# Tuning a nanobody against a PRC-barrel protein

The target is a PRC-barrel domain-containing protein, or possibly one domain of it.

Target sequence: MVSMLAEITELYDTKVYSDKGILIGAVKDIILDTDEQSIYGLYIENTNQDLVEGGSAISIPFRWIKAVGEIILLKKFPQKVKVPQTKDEI

Starting nanobody: EVQLVESGGGLVQPGGSLRLSCAASGFDSSIPSDIGWVRRAPGKGEELVARLDPYIGDTSYADSVKGRFTISADISKNTAYLQMNSLRVEDTAVYYCARSPVVVIGPGPQFQYWGQGTLVTVSS

Predicted complex (target, then binder):
Amino acid sequence: MVSMLAEITELYDTKVYSDKGILIGAVKDIILDTDEQSIYGLYIENTNQDLVEGGSAISIPFRWIKAVGEIILLKKFPQKVKVPQTKDEI
Amino acid sequence: EVQLVESGGGLVQPGGSLRLSCAASGFDSSIPSDIGWVRRAPGKGEELVARLDPYIGDTSYADSVKGRFTISADISKNTAYLQMNSLRVEDTAVYYCARSPVVVIGPGPQFQYWGQGTLVTVSS
Repeated sequence: MVSMLAEITELYDTKVYSDKGILIGAVKDIILDTDEQSIYGLYIENTNQDLVEGGSAISIPFRWIKAVGEIILLKKFPQKVKVPQTKDEI
Repeated sequence: EVQLVESGGGLVQPGGSLRLSCAASGFDSSIPSDIGWVRRAPGKGEELVARLDPYIGDTSYADSVKGRFTISADISKNTAYLQMNSLRVEDTAVYYCARSPVVVIGPGPQFQYWGQGTLVTVSS
């Protein structure tokens, strides 16, 4: 269960772990949904290349968070996140 | 090649029901994806009416359709559905199926794949 209240500044640099306990990366920023005036999710940089192709930065929706404490634990995370291939390149 | 094909639109009277389908092909099923239904009424912008995250079983609905519309998916058929009940004239729109990976490379979410739409007309 996600905490009812947390200071946003305490989330920065917090380590994020997959549901299998594997480090994904650290929070770089918080993404807002300005249409809903709410928090969309986490922006994570320097991601674990075993989970995220090329160590690319990723966005994860807040609904995937299972717990927030000294670390962030996710409810689920895919085995591998791949970089999309661009169809229009020649 | 990724494709989304909507079906099930048509003419219906107020208070009636329709079920829209969205057949997907060319998707990597191992990649968690959001599924959405977006509508565009004449002279108006786009409205996200329903979203399903089938990976964690989470749904959300626009206030305008809560209690009347239900989004669902049949993973084995790679097909999503929008059950629309108690239809009103203001539900008249072109309805688009949309998908995006839940884990997005880069700073934010945006539906990356869209169907061509199916017209729903609610009129006496």

The site spans a target strand from I58 to P61, helical residues R63 and W64, and a loop stretch from K76 to P84, with D29, Y40 and Y43 on other strands. All structures and binding outcomes here are computed, and none comes from an experiment. Each step mutates the baseline, meaning the best nanobody so far.

## Step 1: Y55V

What happens when a CDR2 tyrosine shrinks to valine?

Result: Y55V is predicted to be tolerated, scoring about level with the baseline, which stays unchanged. Valine still touches target K76 but gives up the contact with W64 and a backbone hydrogen bond to K76. The contacts don't explain why this costs so little.

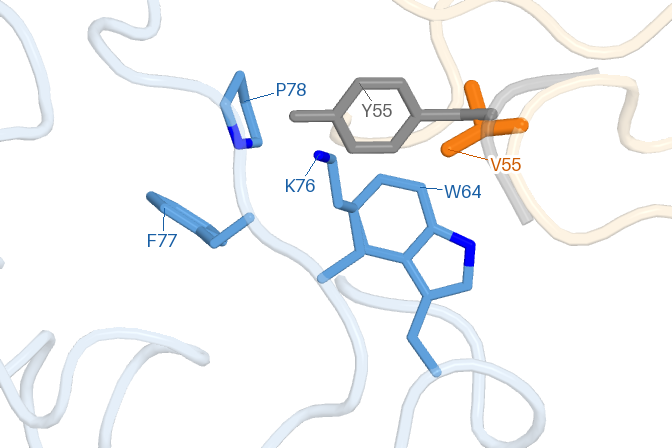
Y55V, with the old side chain gray, the new one orange, and target W64, K76, F77 and P78 blue. Throughout, dashed lines are the polar contacts of just the one model drawn; the description keeps to bonds found in a majority of the models.

## Step 2: V102P

How does proline fare at this CDR3 position?

Result: V102P is predicted to impair binding. Valine rests against target P61 and W64, while the proline variant cannot be placed reliably. Proline may restrict the loop's backbone unfavorably.

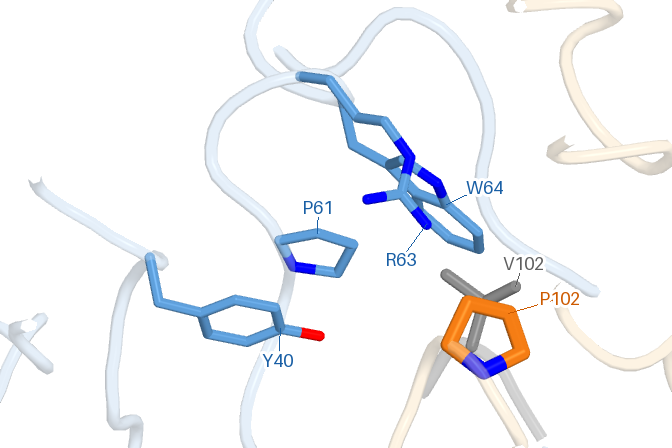
V102P with target Y40, P61, R63 and W64.

## Step 3: I56S

What does a small polar residue do here in CDR2?

Result: I56S is predicted to destabilize the complex severely. Isoleucine lies against target R63 and W64. The serine variant has no dependable modelled position, so lost nonpolar packing is only a plausible cause.

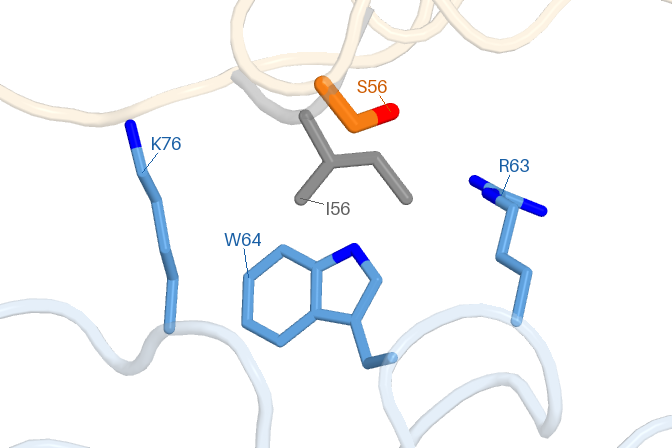
I56S laid onto the baseline's pose, with target R63, W64 and K76.

## Step 4: D34L

Can leucine stand in for a CDR1 aspartate?

Result: D34L scores far below the baseline. Aspartate forms a salt bridge with target R63, which uncharged leucine cannot do. That loss probably matters, though the variant's placement is uncertain.

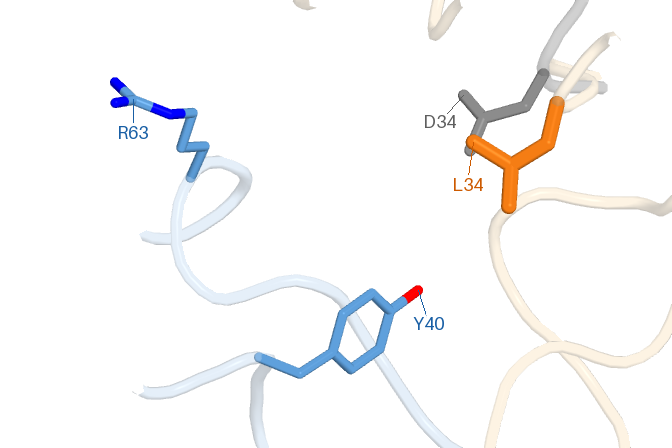
D34L with target Y40 and R63.

## Step 5: V104R

What follows when a CDR3 valine becomes arginine?

Result: V104R is predicted to improve binding and joins the baseline. Both residues hydrogen-bond to target S59, backbone to backbone. Elsewhere, binder V103 gains contact with target I60, and binder P109 leaves target Y40. Arginine adds no contact of its own, so the benefit may be indirect.

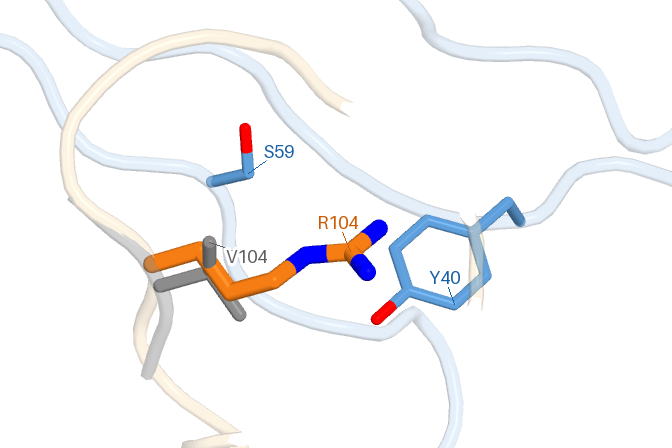
V104R with target Y40 and S59.

## Step 6: I56L

Does moving a side-chain branch matter in CDR2?

Result: I56L is predicted to be highly damaging. Leucine keeps target W64 and K76 but loses R63. Binder D58 also loses R63, binder P32 loses target P78, and binder Y55 drops its backbone hydrogen bond to K76. Together with I56S, this suggests that isoleucine's shape matters as well as its nonpolar character.

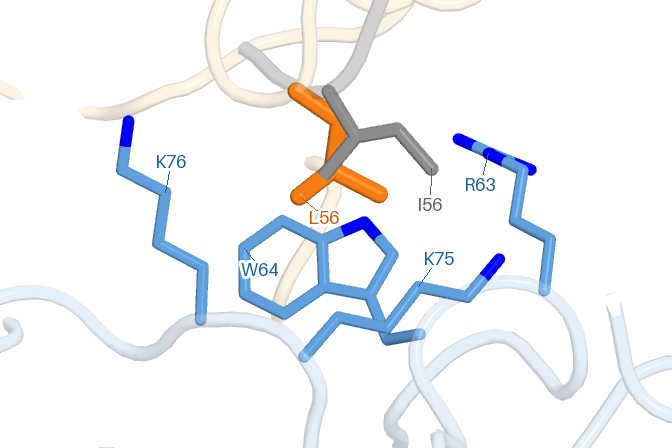
I56L with target R63, W64, K75 and K76.

## Step 7: V103Y

How does tyrosine suit this part of CDR3?

Result: V103Y is predicted to impair binding sharply. Valine sits among target I58, I60, W64, F77 and V81. Tyrosine adds L74, K76, P78 and a hydrogen bond to the K76 backbone, but abandons I58 and V81. Binder R51 also stops packing against target R63. The ring may be too large for valine's hydrophobic niche.

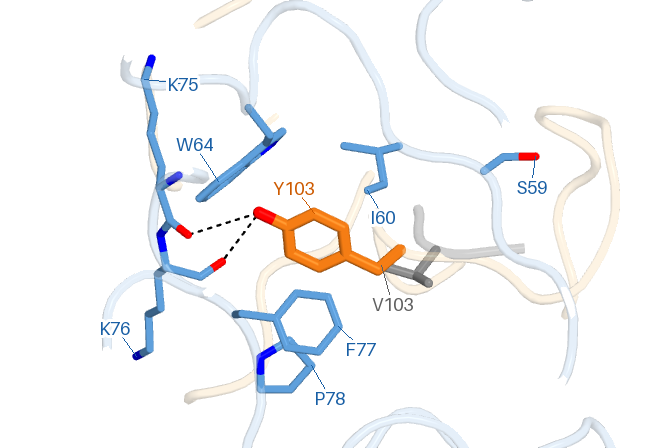
V103Y with target I60, W64, K76, F77 and P78.

## Step 8: P107R

What if a CDR3 proline becomes arginine?

Result: P107R is predicted to stabilize the complex and is carried forward. Proline only grazes target Y43, whereas arginine lies against Y43 and D29 and forms a salt bridge with D29. Binder G106 also gains a backbone-to-backbone hydrogen bond with target S59. Reach and complementary charge probably both help.

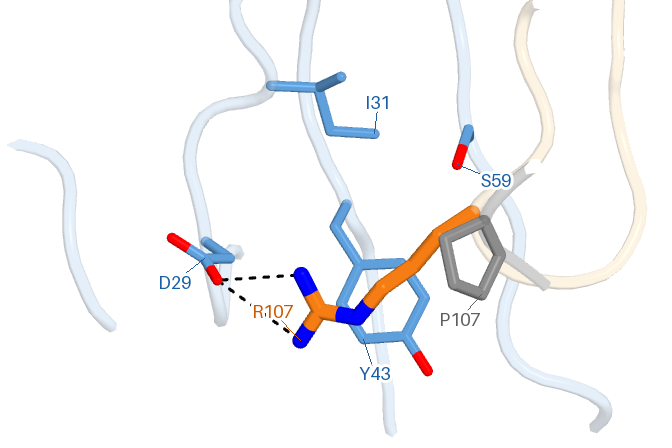
P107R with target D29, I31, Y43 and S59.

## Step 9: V102I

What difference does one more carbon make here in CDR3?

Result: V102I scores above the baseline and is kept. Isoleucine touches target P61 and W64 as valine does, while binder P32 loses contact with W64. The larger side chain may fill the space better, although no new partner explains the gain.

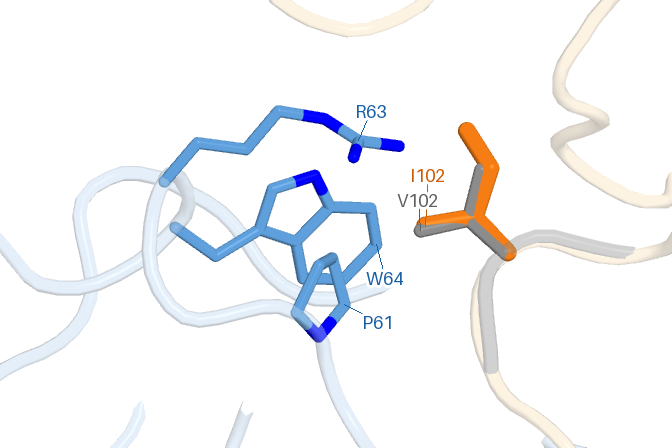
V102I with target P61, R63 and W64.

## Step 10: I105K

How does lysine compare with this CDR3 isoleucine?

Result: I105K is predicted to be damaging. Either residue touches target V83. Binder P101, R107 and P109 gain target P84, I31 and D33, respectively, but binder V103 loses target P78, and binder G106 loses its backbone pairing with target A57 and S59. That pairing may outweigh the added contacts.

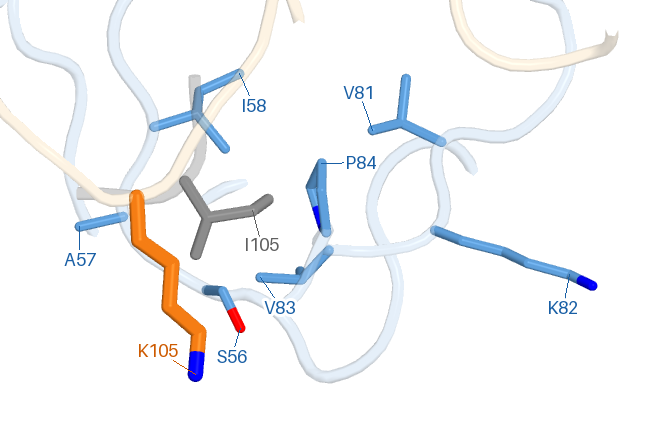
I105K with target S56, A57, V83 and P84.

## Step 11: R107T

What does threonine do in place of this CDR3 arginine?

Result: R107T is predicted to destabilize the complex. Threonine retains target Y43 but loses the packing and salt bridge with D29, suggesting that the charge pair contributes to arginine's advantage.

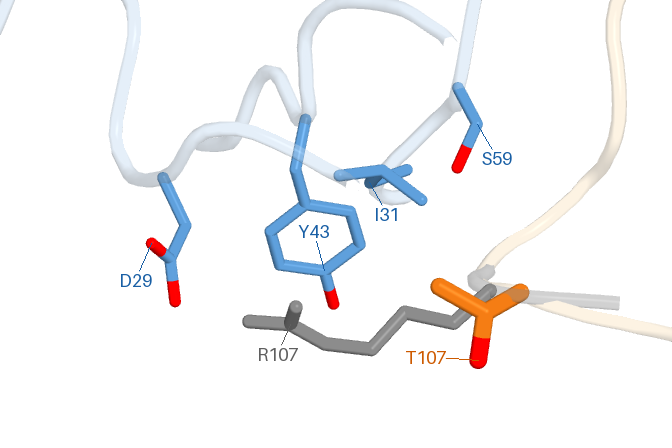
R107T with target D29, I31, Y43 and S59.

## Step 12: Y55L

How does leucine compare with tyrosine in CDR2?

Result: Y55L scores below the baseline. Leucine keeps target W64 and K76 but loses F77, P78 and the backbone hydrogen bond to K76. Since valine is tolerated in an earlier baseline, a ring may not be essential, and the cost could depend on shape or context.

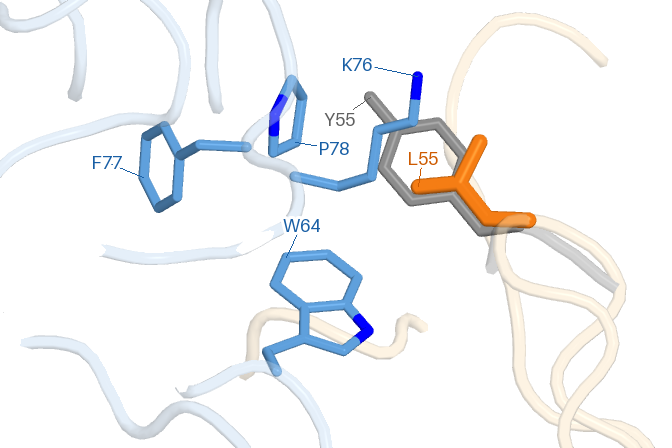
Y55L with target W64, K76, F77 and P78.

## Step 13: I102A

What happens when this CDR3 side chain is trimmed to alanine?

Result: I102A is predicted to impair binding. Alanine touches target W64 but no longer P61. Binder P32 regains W64, yet binder V103 loses target I60 and P78, and binder G106 loses its backbone pairing with target S59. Bulk here may help seat the loop.

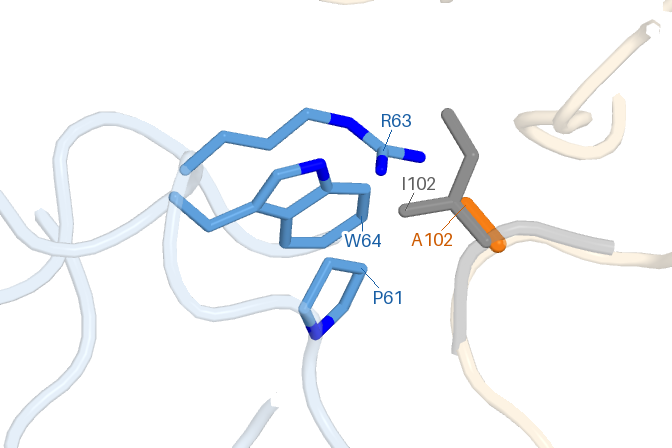
I102A with target P61, R63 and W64.

## Step 14: R51H

What comes of exchanging a CDR2 arginine for histidine?

Result: R51H is predicted to be damaging. Arginine presses against target R63 despite their shared positive charge, while histidine hardly reaches it. The lost packing may cost more than any relief from repulsion returns.

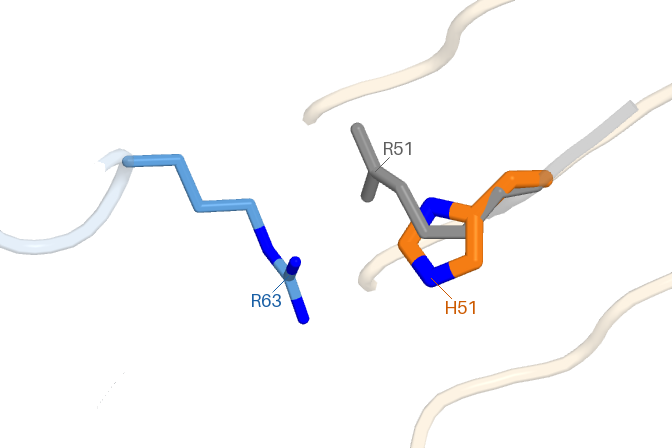
R51H with target R63.

## Step 15: V103F

How does a ring without a hydroxyl fare in CDR3?

Result: V103F scores far below the baseline. Phenylalanine keeps valine's partners and adds target F77, but the nanobody shifts. Despite new contacts elsewhere, binder G106 loses its hydrogen bonds to target A57 and S59. As with tyrosine, excess bulk is a likely cause.

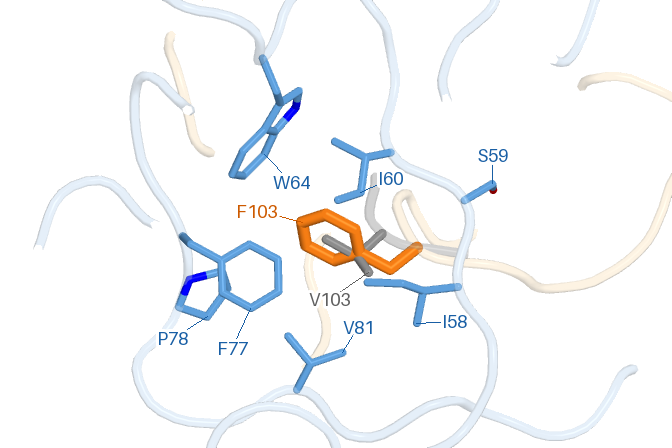
V103F with target I58, I60, W64, F77, P78 and V81.

## Step 16: R107S

Can serine take over from arginine in CDR3?

Result: R107S is predicted to impair binding. Serine merely brushes target S59, losing Y43 and the D29 salt bridge, although binder I105 gains target S56. Like threonine, it probably lacks the length and charge to engage D29.

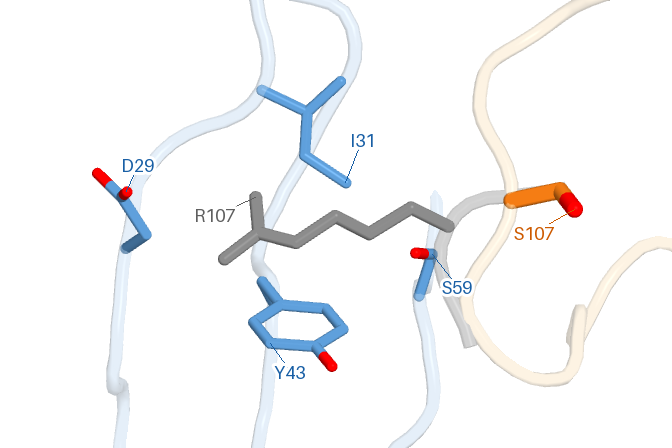
R107S with target D29, I31, Y43 and S59.

## Step 17: V103I

What about lengthening this CDR3 valine to isoleucine?

Result: V103I scores below the baseline. Isoleucine retains target I58, I60, W64, P78 and V81 and adds F77. The contacts alone don't explain the drop, but crowding would fit the steeper penalties for both aromatic residues.

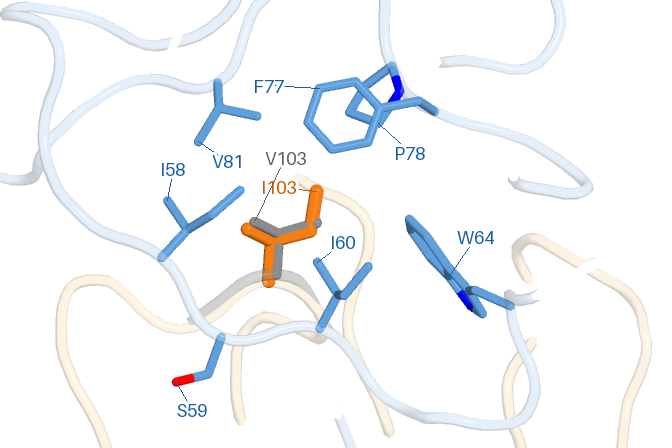
V103I with target I58, I60, W64, F77, P78 and V81.

## Step 18: G106H

What happens when a CDR3 glycine acquires a side chain?

Result: G106H is predicted to destabilize the complex. Glycine's backbone hydrogen-bonds to target A57 and S59, whereas histidine makes no lasting contact. Binder V103 and R107 lose packing against target P78 and D29, respectively, though binder Y55 gains a hydrogen bond to the backbone of target F77. Glycine's small size and flexibility probably allow the close approach.

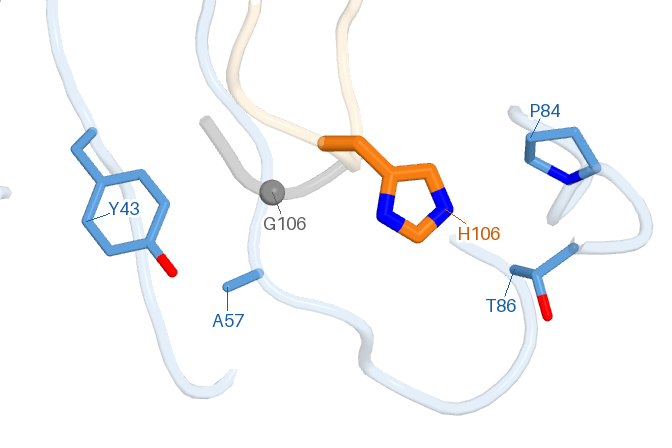
G106H with target Y43, A57, P84 and T86.

## The final design: V102I/V104R/P107R

The best design in the series carries V102I/V104R/P107R, all in CDR3. It scores far above the starting nanobody, and its interface is predicted with confidence.

Final sequence: EVQLVESGGGLVQPGGSLRLSCAASGFDSSIPSDIGWVRRAPGKGEELVARLDPYIGDTSYADSVKGRFTISADISKNTAYLQMNSLRVEDTAVYYCARSPIVRIGRGPQFQYWGQGTLVTVSS

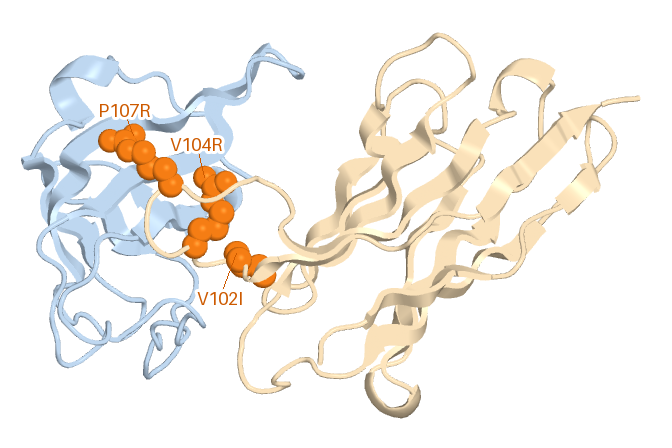
The whole final complex, with the target pale blue, the binder pale orange and the side chains that differ from the start as orange spheres.

## What this target wants from a binder

The predictions favor closely fitted nonpolar side chains around target W64: isoleucine at binder positions 56 and 102, and valine at 103. Binder Y55 covers the neighboring target loop, though valine is tolerated there in the starting design.

Charge pairs flank that core. Binder D34 and D53 form modelled salt bridges with target R63, and arginine at binder 107 reaches target D29. Arginine is also favored over valine at binder 104 and, despite the nearby like charge, over histidine at 51.

Along target A57 and S59, the models favor backbone hydrogen bonds from binder 104 and 106, with glycine at 106 and isoleucine rather than lysine at 105.

In the binder, the predictions argue against enlarging 103 or 106, putting proline or alanine at 102, shortening 107, reshaping 56, or placing leucine at 34 or 55. Extra contacts appear to be a poor trade when they disturb CDR3's backbone pairing with the target.